Engineer: The target is a MazG nucleotide pyrophosphohydrolase domain-containing protein.

Target sequence: MDDSAWATIAELNHWLTKDSELPPETQKILQILKITEEAGEVAEAVIGATGQNPRKGFSHSWADVEKELCDVIITSMVALTRLNPEAGAVFQRELRRVAERALGPS

Starting nanobody: EVQLLESGGGEVQPGGSLRLSCAASGFTISRYIMHWYRQAPGKQREWVSTILRRGFTLYAESVKGRFTISRDNAKNTLYLQMSSLRAEDTAVYYCARELGLFWKPDVWGQGTLVTVKP

The two are predicted to dock like this:
């Protein structure tokens, strides 16, 4: 992800918090727990896109799956930014670590 | 039309119990994060409890262990079971619907008054 995406996430995080009536620690906890909520929406969308619910059939599209995946990504980036203002650097370091482990030395 | 309507408030003695109800109309309650807030006379509104779409619950430290948030999806209704009530729990209690990714309630009920008398 480029710095422009992380800059947008930082602006969203500021907007989300400036007028909130939730205590700051509650906002942090809720922001992290929301990732689980969005992951559940992905699962529901996949089940709907594949017709795996006999009562509901094909209730979703693969475009819905893409939207819910984006929501998981966005929600996670906001949560990381709330934990660490250098979230972009944290993510890049972890991505490099995972890539080295999985793809081996370049 | 999206609406929230609280009920169940009243007077109670310290140590007593009440159950608040919040009937939702115009939307499916289980598809949203729902909150309880309260406002004591002369004070800022404060968060009390939250239930997530998946059923995880959170509580303000001042009510943890005494209050239980729940919902009945068949009745499209949110609840707050209050026990071991104290004078400081006296307030107007509001339910609120959470606005998606943006973490700001977008629908509020009118409130129901809980009075804990000495």
């Amino acid at each position: 992800m480029d710095d422009s995406a992380w800059a947008t996430i930082a602006e969203l995080n500021h907007w989300l918090t400036k007028d909130s009536e939730l205590p700051p620690e509650t906002q942090k906890i809720l922001q992290i727990l929301k990732i689980t909520e969005e992951a559940g929406e992905v699962a529901e969308a996949v089940i709907g896109a594949t017709g795996q619910n006999p009562r509901k059939g094909f209730s979703h599209s693969w475009a819905d799956v893409e939207k819910e995946l984006c929501d998981v990504i966005i929600t996670s980036m906001v949560a990381l930014t709330r934990l660490n203002p250098e979230a972009g650097a944290v993510f890049q370091r972890e991505l490099r670590r995972v890539a080295e482990r999985a793809l081996g030395p370049s | 039309e999206v609406q929230l309507l609280e009920s169940g408030g009243g007077e109670v003695q310290p140590g007593g119990s009440l159950r608040l109800s919040c009937a939702a109309s115009g939307f499916t309650i289980s598809r949203y994060i729902m909150h309880w807030y309260r406002q004591a006379p002369g004070k800022q509104r404060e968060w009390v409890s939250t239930i997530l779409r998946r059923g995880f619950t959170l509580y303000a430290e001042s009510v943890k262990g005494r209050f239980t948030i729940s919902r009945d999806n068949a009745k499209n209704t949110l609840y707050l079971q209050m026990s071991s009530l104290r004078a400081e729990d006296t307030a107007v209690y509001y339910c609120a619907r959470e606005l998606g990714l943006f973490w700001k309630p977008d629908v509020w009920g009118q409130g129901t008054l809980v009075t804990v008398k000495p």

Analyst: All structures and binding effects here are predicted by computation rather than measured.

Engineer: What happens with L52Y and R53N in the binder's CDR2, plus W103N in CDR3?

Analyst: The variant ranks worse than the starting design, which remains the parent. In the parent, L52 rests on target L30, L33 and E37, binder R53 forms salt bridges with target E37, E38 and E41, and binder W103 covers target L30, Q31 and K34. The variant cannot be placed reliably, so lost charge pairing and packing are only a plausible explanation.

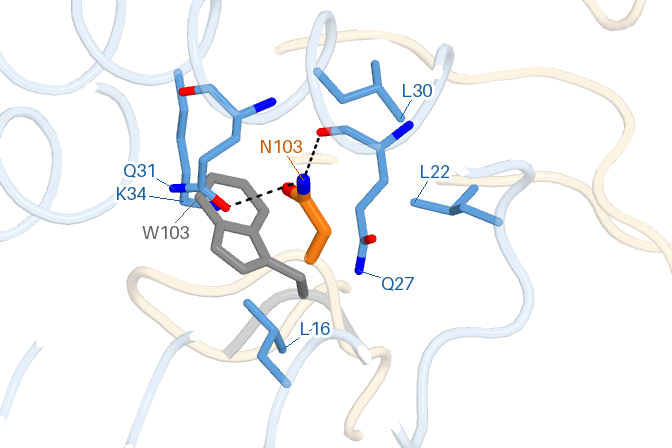
W103N near target L30, Q31 and K34, with the old side chain gray, the new one orange and target residues blue. Throughout, dashed lines are the polar contacts of just the one model drawn; the description keeps to bonds found in a majority of the models.

Engineer: How about L52H with K104Y in CDR3?

Analyst: That ranks far worse, and its binding geometry is uncertain. Histidine brings a polar ring to a position facing target leucines, while tyrosine cannot keep the salt bridge from binder K104 to target D19. Either could contribute.

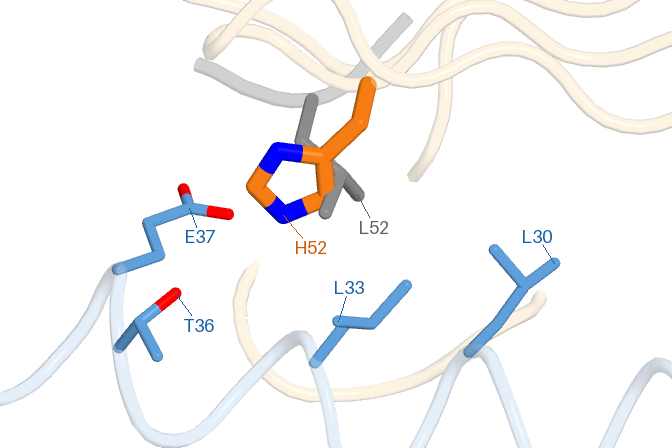
L52H beside target L30, L33, T36 and E37.

Engineer: And L52Y, R53I and F56G in CDR2, with G100R in CDR3?

Analyst: The set is computed to be strongly unfavorable. The parent's G100 makes a backbone hydrogen bond to target K34, and its F56 only grazes target T36. With no dependable model of the new complex, I cannot separate those changes from the added bulk at binder position 52 or the charge removed at 53.

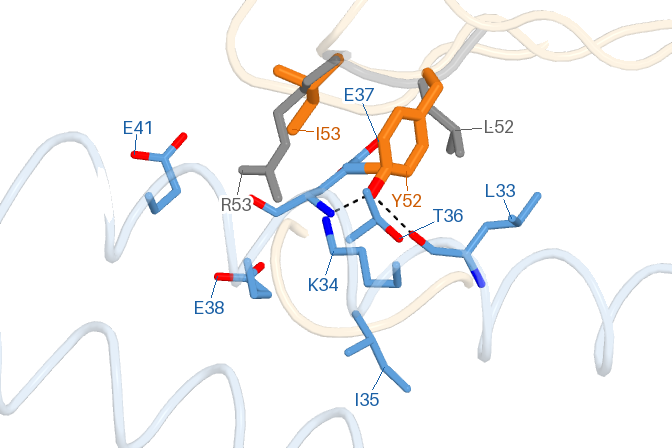
R53I and L52Y near target L33, K34, E37, E38 and E41.

Engineer: What if the neighboring CDR2 arginines become amides, R53Q and R54N?

Analyst: The ranking is about the same, so the parent stays. Q53 gives up the salt bridges but still touches target E37. Binder N54 loses packing against target T36, keeps the backbone hydrogen bond to E37 and adds further hydrogen bonding there. Binder F56 also settles against target L33, so new contacts may offset the lost charges.

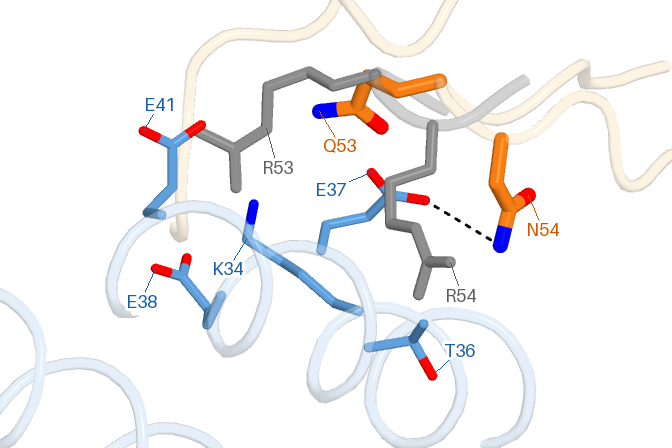
R53Q and R54N with target T36, E37, E38 and E41.

Engineer: How do L52N, R53Y and G100T fare?

Analyst: They rank far worse, with no trustworthy placement on the target. Asparagine is probably a poor partner for target L30 and L33, although the variant also removes a positive charge and puts a branched residue in place of a flexible glycine.

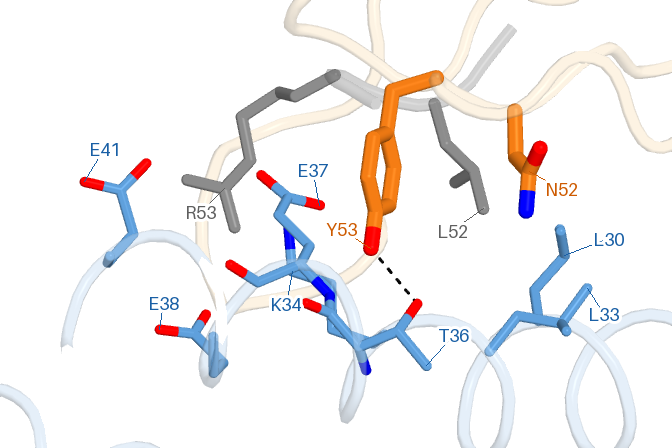
R53Y and L52N near target L30, L33, E37 and E41.

Engineer: What about L52Y, R54N, L101I and K104E?

Analyst: This also ranks far worse, and its contacts are unresolved. The parent's L101 only skims the target, while K104E reverses a charge that pairs with target D19, inviting repulsion. R54N is tolerated alongside R53Q, making it a weaker suspect than the recurring L52Y.

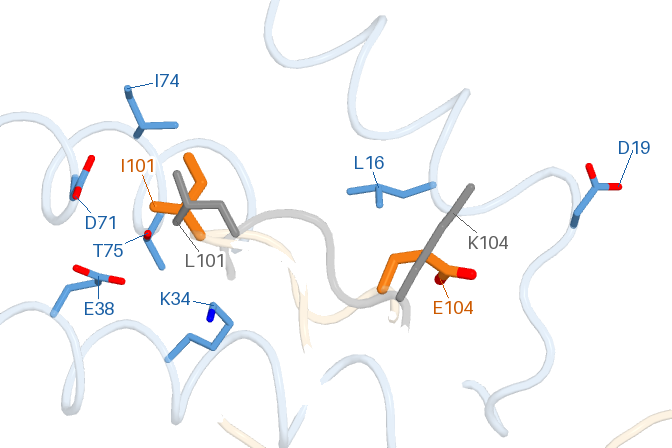
L101I and K104E with target L16, D19, D71 and T75.

Engineer: Suppose only CDR3 changes, with G100P, L101V and F102I.

Analyst: The result is essentially neutral and is not carried forward. Proline loses the backbone hydrogen bond to target K34, V101 makes no lasting contact, and I102 keeps target W15 but lets go of L16. Binder K104 trades its salt bridge to target D19 for packing on L16. Meanwhile binder I33 and E98 engage target K34, perhaps compensating.

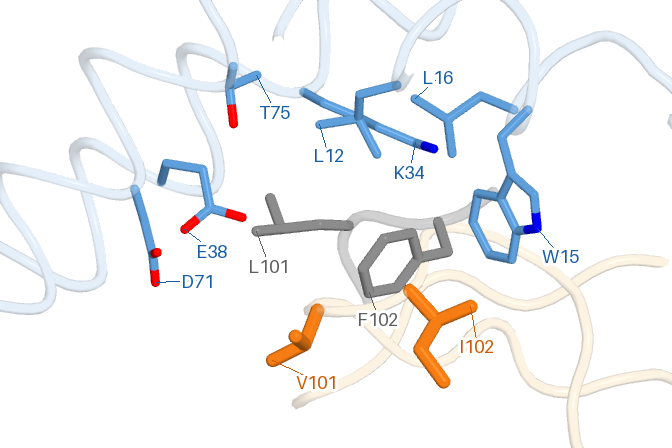
F102I and L101V near target W15, L16, K34 and D71.

Engineer: What comes of T50S, L52Y and R54Y in CDR2, together with F102L?

Analyst: They are computed to be highly unfavorable. The parent's T50 touches target L30, and its F102 lies against target W15 and L16. Both side chains shrink while bulky rings enter CDR2. That may spoil the fit, but the modelled arrangement is too uncertain to show how.

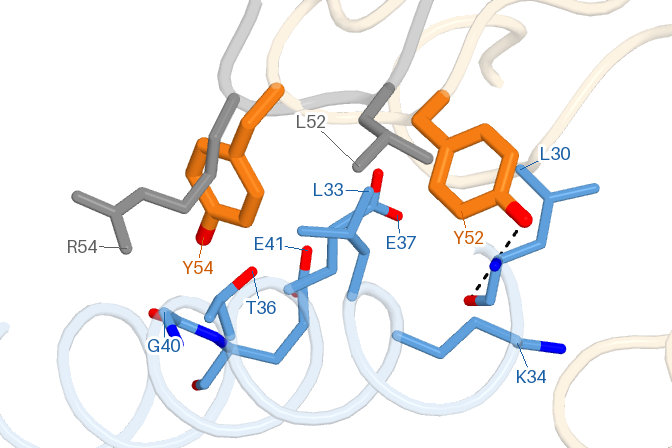
L52Y and R54Y beside target L30, L33, T36 and E37.

Engineer: And L52R, R53S, R54H and F102L?

Analyst: The variant ranks far worse and finds no convincing orientation. Arginine would put a charge against target L30 and L33. Every replacement of binder L52 so far accompanies a loss, suggesting that the site dislikes rings and polar groups, though none is tested alone.

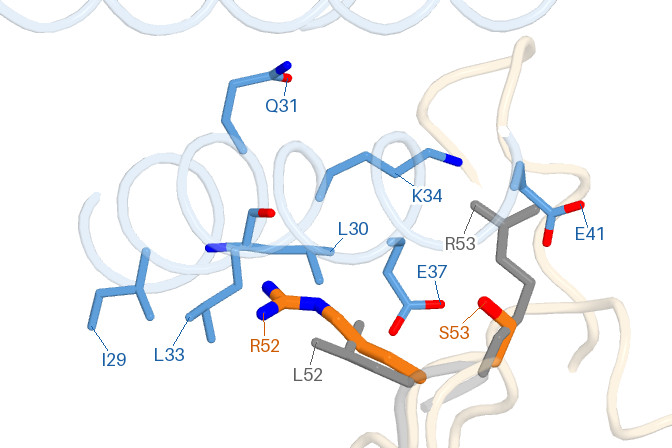
L52R and R53S, with the variant laid onto the parent's pose, near target L30, L33, E37 and E41.

Engineer: How does I33R in CDR1 do with W103A and K104I?

Analyst: It ranks about level with the parent, which stays. Binder I33 only brushes target K34, whereas R33 bonds to the target's L30 backbone and pairs with E37, at the price of sitting near the positive K34. Binder A103 retains only target Q31, and binder I104 packs against target L16. Binder E98 and L101 gain contacts, but R53 and R54 lose their backbone hydrogen bonds to target E37. The changes appear to cancel.

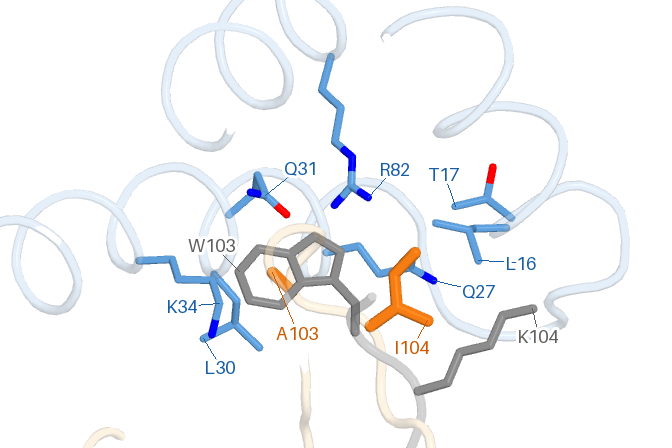
W103A and K104I near target L16, L30, Q31 and K34.

Engineer: What about F56I and L58F in CDR2, with W103Q?

Analyst: Again the ranking hardly moves, and the edits are not kept. I56 has no steady contact, while F58 adds target L30 to the leucine's partners, I29 and L33. Binder Q103 shifts to target L22 and Q27, and the salt bridge to target D19 disappears. The binder's tryptophan seems replaceable, at least when other contacts form.

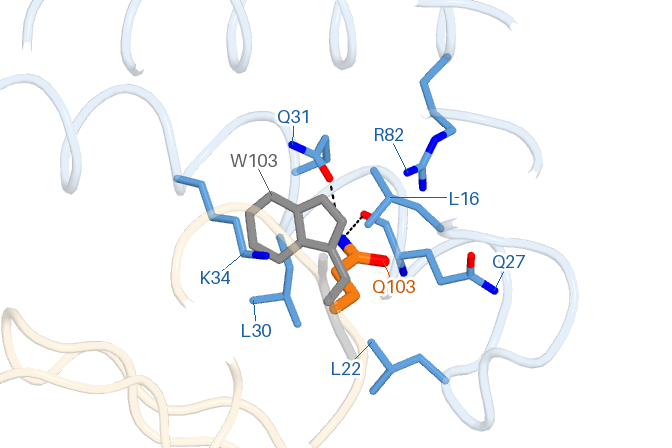
W103Q with target L22, Q27, L30 and Q31.

Engineer: What is the effect of R54L, G100R, F102P and W103P?

Analyst: This variant ranks better and becomes the parent. Where glycine offers a backbone hydrogen bond to target K34, R100 forms salt bridges with target E38 and D71. Binder L54 preserves the contacts with target T36 and E37, so those need no charge. The prolines at 102 and 103 touch target W15 and L16, respectively. Binder I33 and E98 engage target K34 and binder F56 meets target L33, while the bridge to target D19 is lost.

Reaching the acidic patch is a likely benefit, but no edit is isolated here. G100R also appears in a far worse variant containing L52Y, so its setting matters.

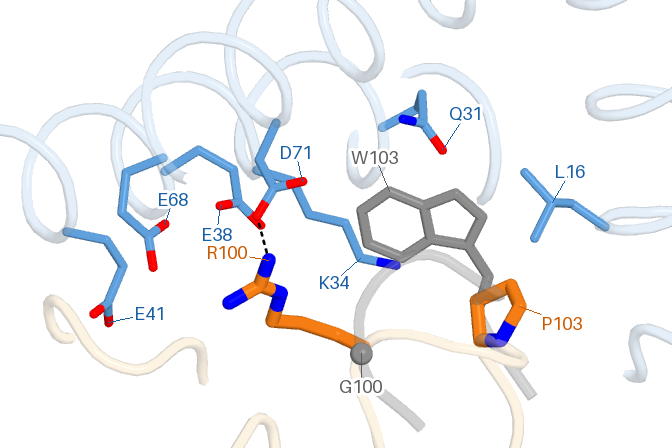
W103P and G100R near target L16, Q31, E38 and D71.

Engineer: From that parent, what do I33V and R100S do?

Analyst: They are computed to be unfavorable. S100 hydrogen-bonds to target E38 but cannot form the arginine's salt bridges, and the shorter binder V33 loosens its contact with target K34. Both charge and reach may matter.

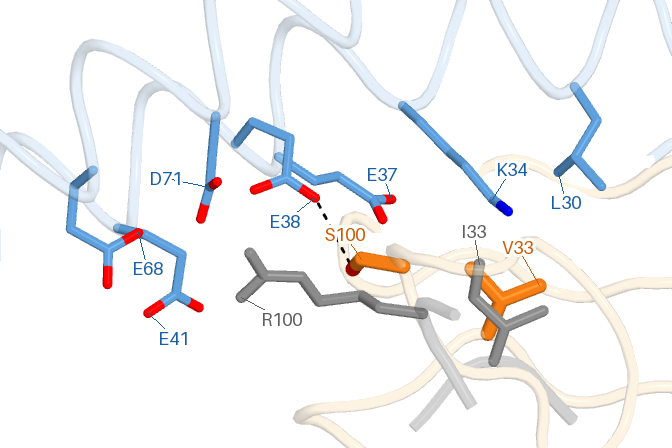
R100S and I33V with target K34, E37, E38 and D71.

Engineer: And L52M with T57I, both in CDR2?

Analyst: The pair ranks better, and both edits pass into the parent. M52 keeps target L30, L33 and E37 and also reaches K34. A flexible, unbranched, nonpolar chain may follow this helix more easily than the rings and polar groups tried earlier. Binder position 57 has no steady target contact before or after, but an indirect contribution remains possible.

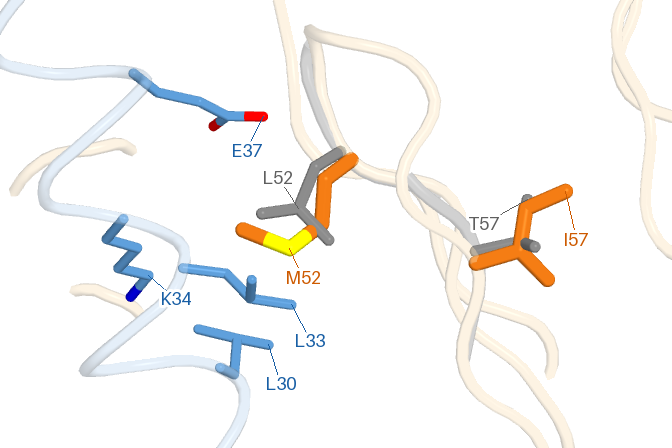
L52M and T57I shown with target L30, L33, K34 and E37.

Engineer: How about T50N, L54H, P102K and P103A?

Analyst: That combination ranks worse. H54 holds on to target E37 but loses T36. Binder K102 gives up firm packing on target W15 and brings a charge toward a largely nonpolar surface. Contacts at binder positions 50 and 103 change little, so I suspect the other edits more.

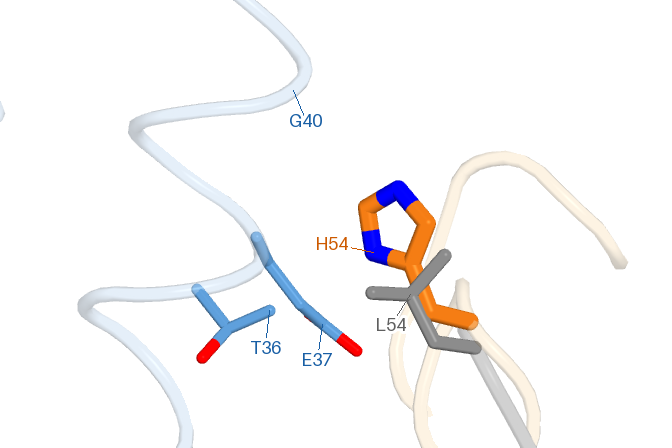
L54H beside target T36, E37 and G40.

Engineer: What happens with I33M, F56L and R100H?

Analyst: The variant ranks worse. In this parent, R100 pairs with target E38, E68 and D71, whereas the shorter, mostly neutral histidine merely rests against E38. Binder L56 keeps target L33 but loses T36, and binder M33 adds target L30. As with serine at 100, the lost salt bridges are a likely cost.

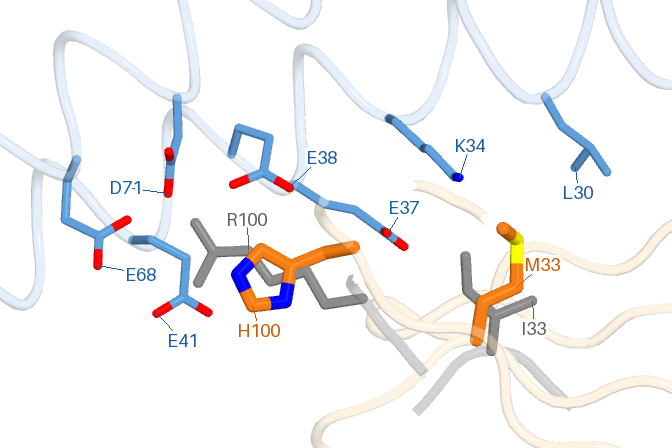
R100H and I33M near target L30, K34, E38, E68 and D71.

Engineer: What if arginine gives way to lysine, with R53K and R100K?

Analyst: The ranking is about unchanged, and the parent keeps its arginines. K53 reproduces the present contacts with target E37 and E41. Binder K100 retains the bridges to target E38, E68 and D71 and adds E41, though it approaches the target's positive K67. This suggests that a long, positive side chain matters more than arginine specifically.

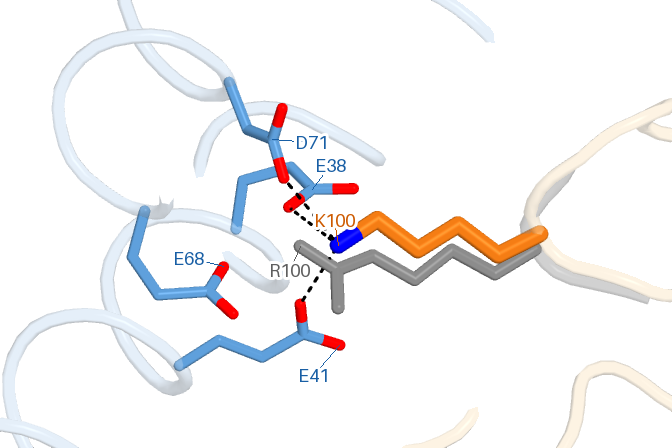
R100K with target E38, E41, E68 and D71.

Engineer: And R53L, F56N, L58Y and L101V?

Analyst: These are computed to be strongly unfavorable, with no reliable bound arrangement. The edits remove the charge facing target E41 and add polarity where binder F56 meets target L33 and T36, and where binder L58 meets target I29 and L30. The parent's L101 has no steady contact, so the CDR2 edits seem the likelier cause.

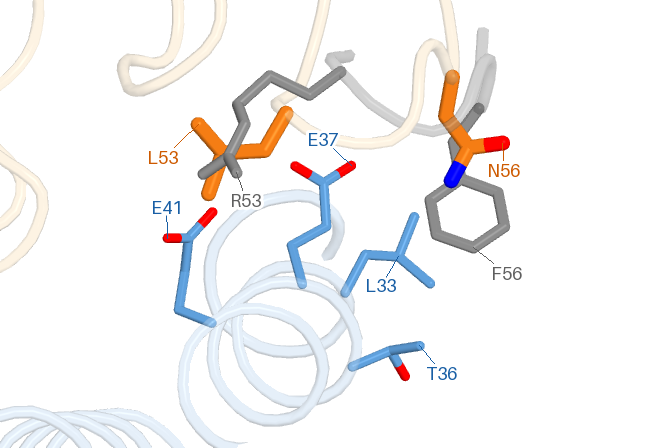
R53L and F56N beside target L33, T36, E37 and E41.

Engineer: How do I33T in CDR1 and P102F and P105V in CDR3 fare?

Analyst: They rank better and are all kept. Where P102 touches target W15, the restored phenylalanine lies against target L16, I74 and V78, a nonpolar patch suited to a large ring. Binder L99 takes over target W15, and binder R53 regains target E38. Binder T33 has less contact with target K34 than isoleucine does, and binder P103 leaves target L16. V105 makes no steady contact, though removing the proline may let the loop rearrange. The credit belongs to the set.

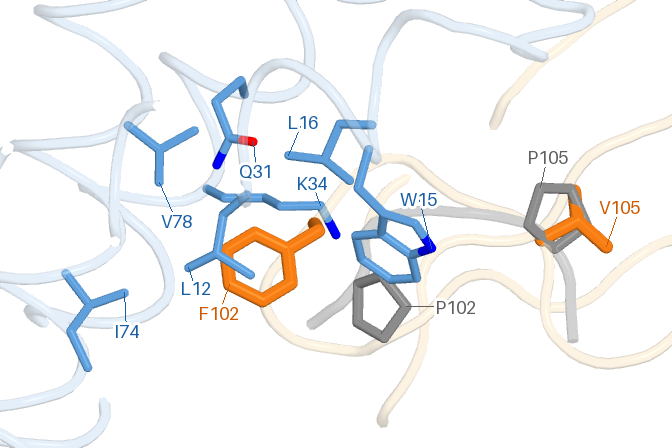
P102F and P105V, with the old binder laid onto the new pose, near target W15, L16, I74 and V78.

Engineer: Which design is best overall?

Analyst: That latest variant, carrying I33T, L52M, R54L, T57I, G100R, W103P and P105V. It ranks far better than the start, with moderate confidence in its predicted interface.

Its sequence: EVQLLESGGGEVQPGGSLRLSCAASGFTISRYTMHWYRQAPGKQREWVSTIMRLGFILYAESVKGRFTISRDNAKNTLYLQMSSLRAEDTAVYYCARELRLFPKVDVWGQGTLVTVKP

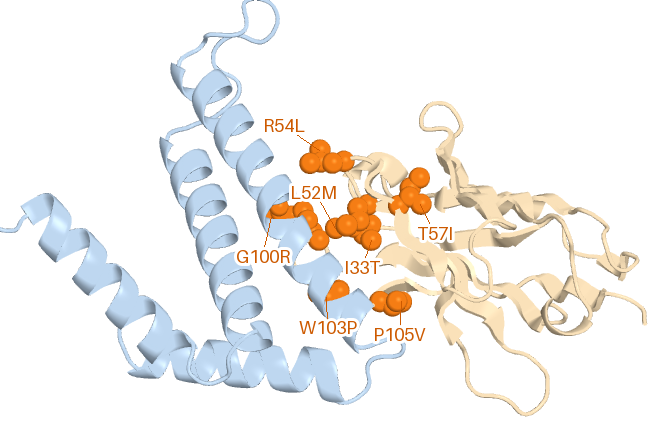
The whole final complex, with the target pale blue, the binder pale orange and side chains that differ from the start as orange spheres.

Engineer: What does this target want from a binder?

Analyst: The predictions favor nonpolar packing along the target helix from L30 to E37, with positive charge at the adjoining acidic patch. In the binder's CDR2, that means a flexible aliphatic residue such as M52, supported by L54, F56 and L58. Arginine or lysine suits binder position 100, facing target E38, E68 and D71. Either also suits position 53, facing target E41, although glutamine is tolerated there alongside R54N.

In CDR3, the favored design sets F102 against target L16, I74 and V78, binder L99 against target W15, and binder E98 opposite target K34. A compact proline at 103 serves the target surface around Q31. The unedited framework residues Y37, R45 and W47 cover the target from E21 to T26.

The predictions argue against rings or polar groups at binder position 52, shorter neutral replacements for R100, lysine at 102, and removing CDR2's charge while making its packing residues polar. Because every variant combines edits, each of these preferences is an inference.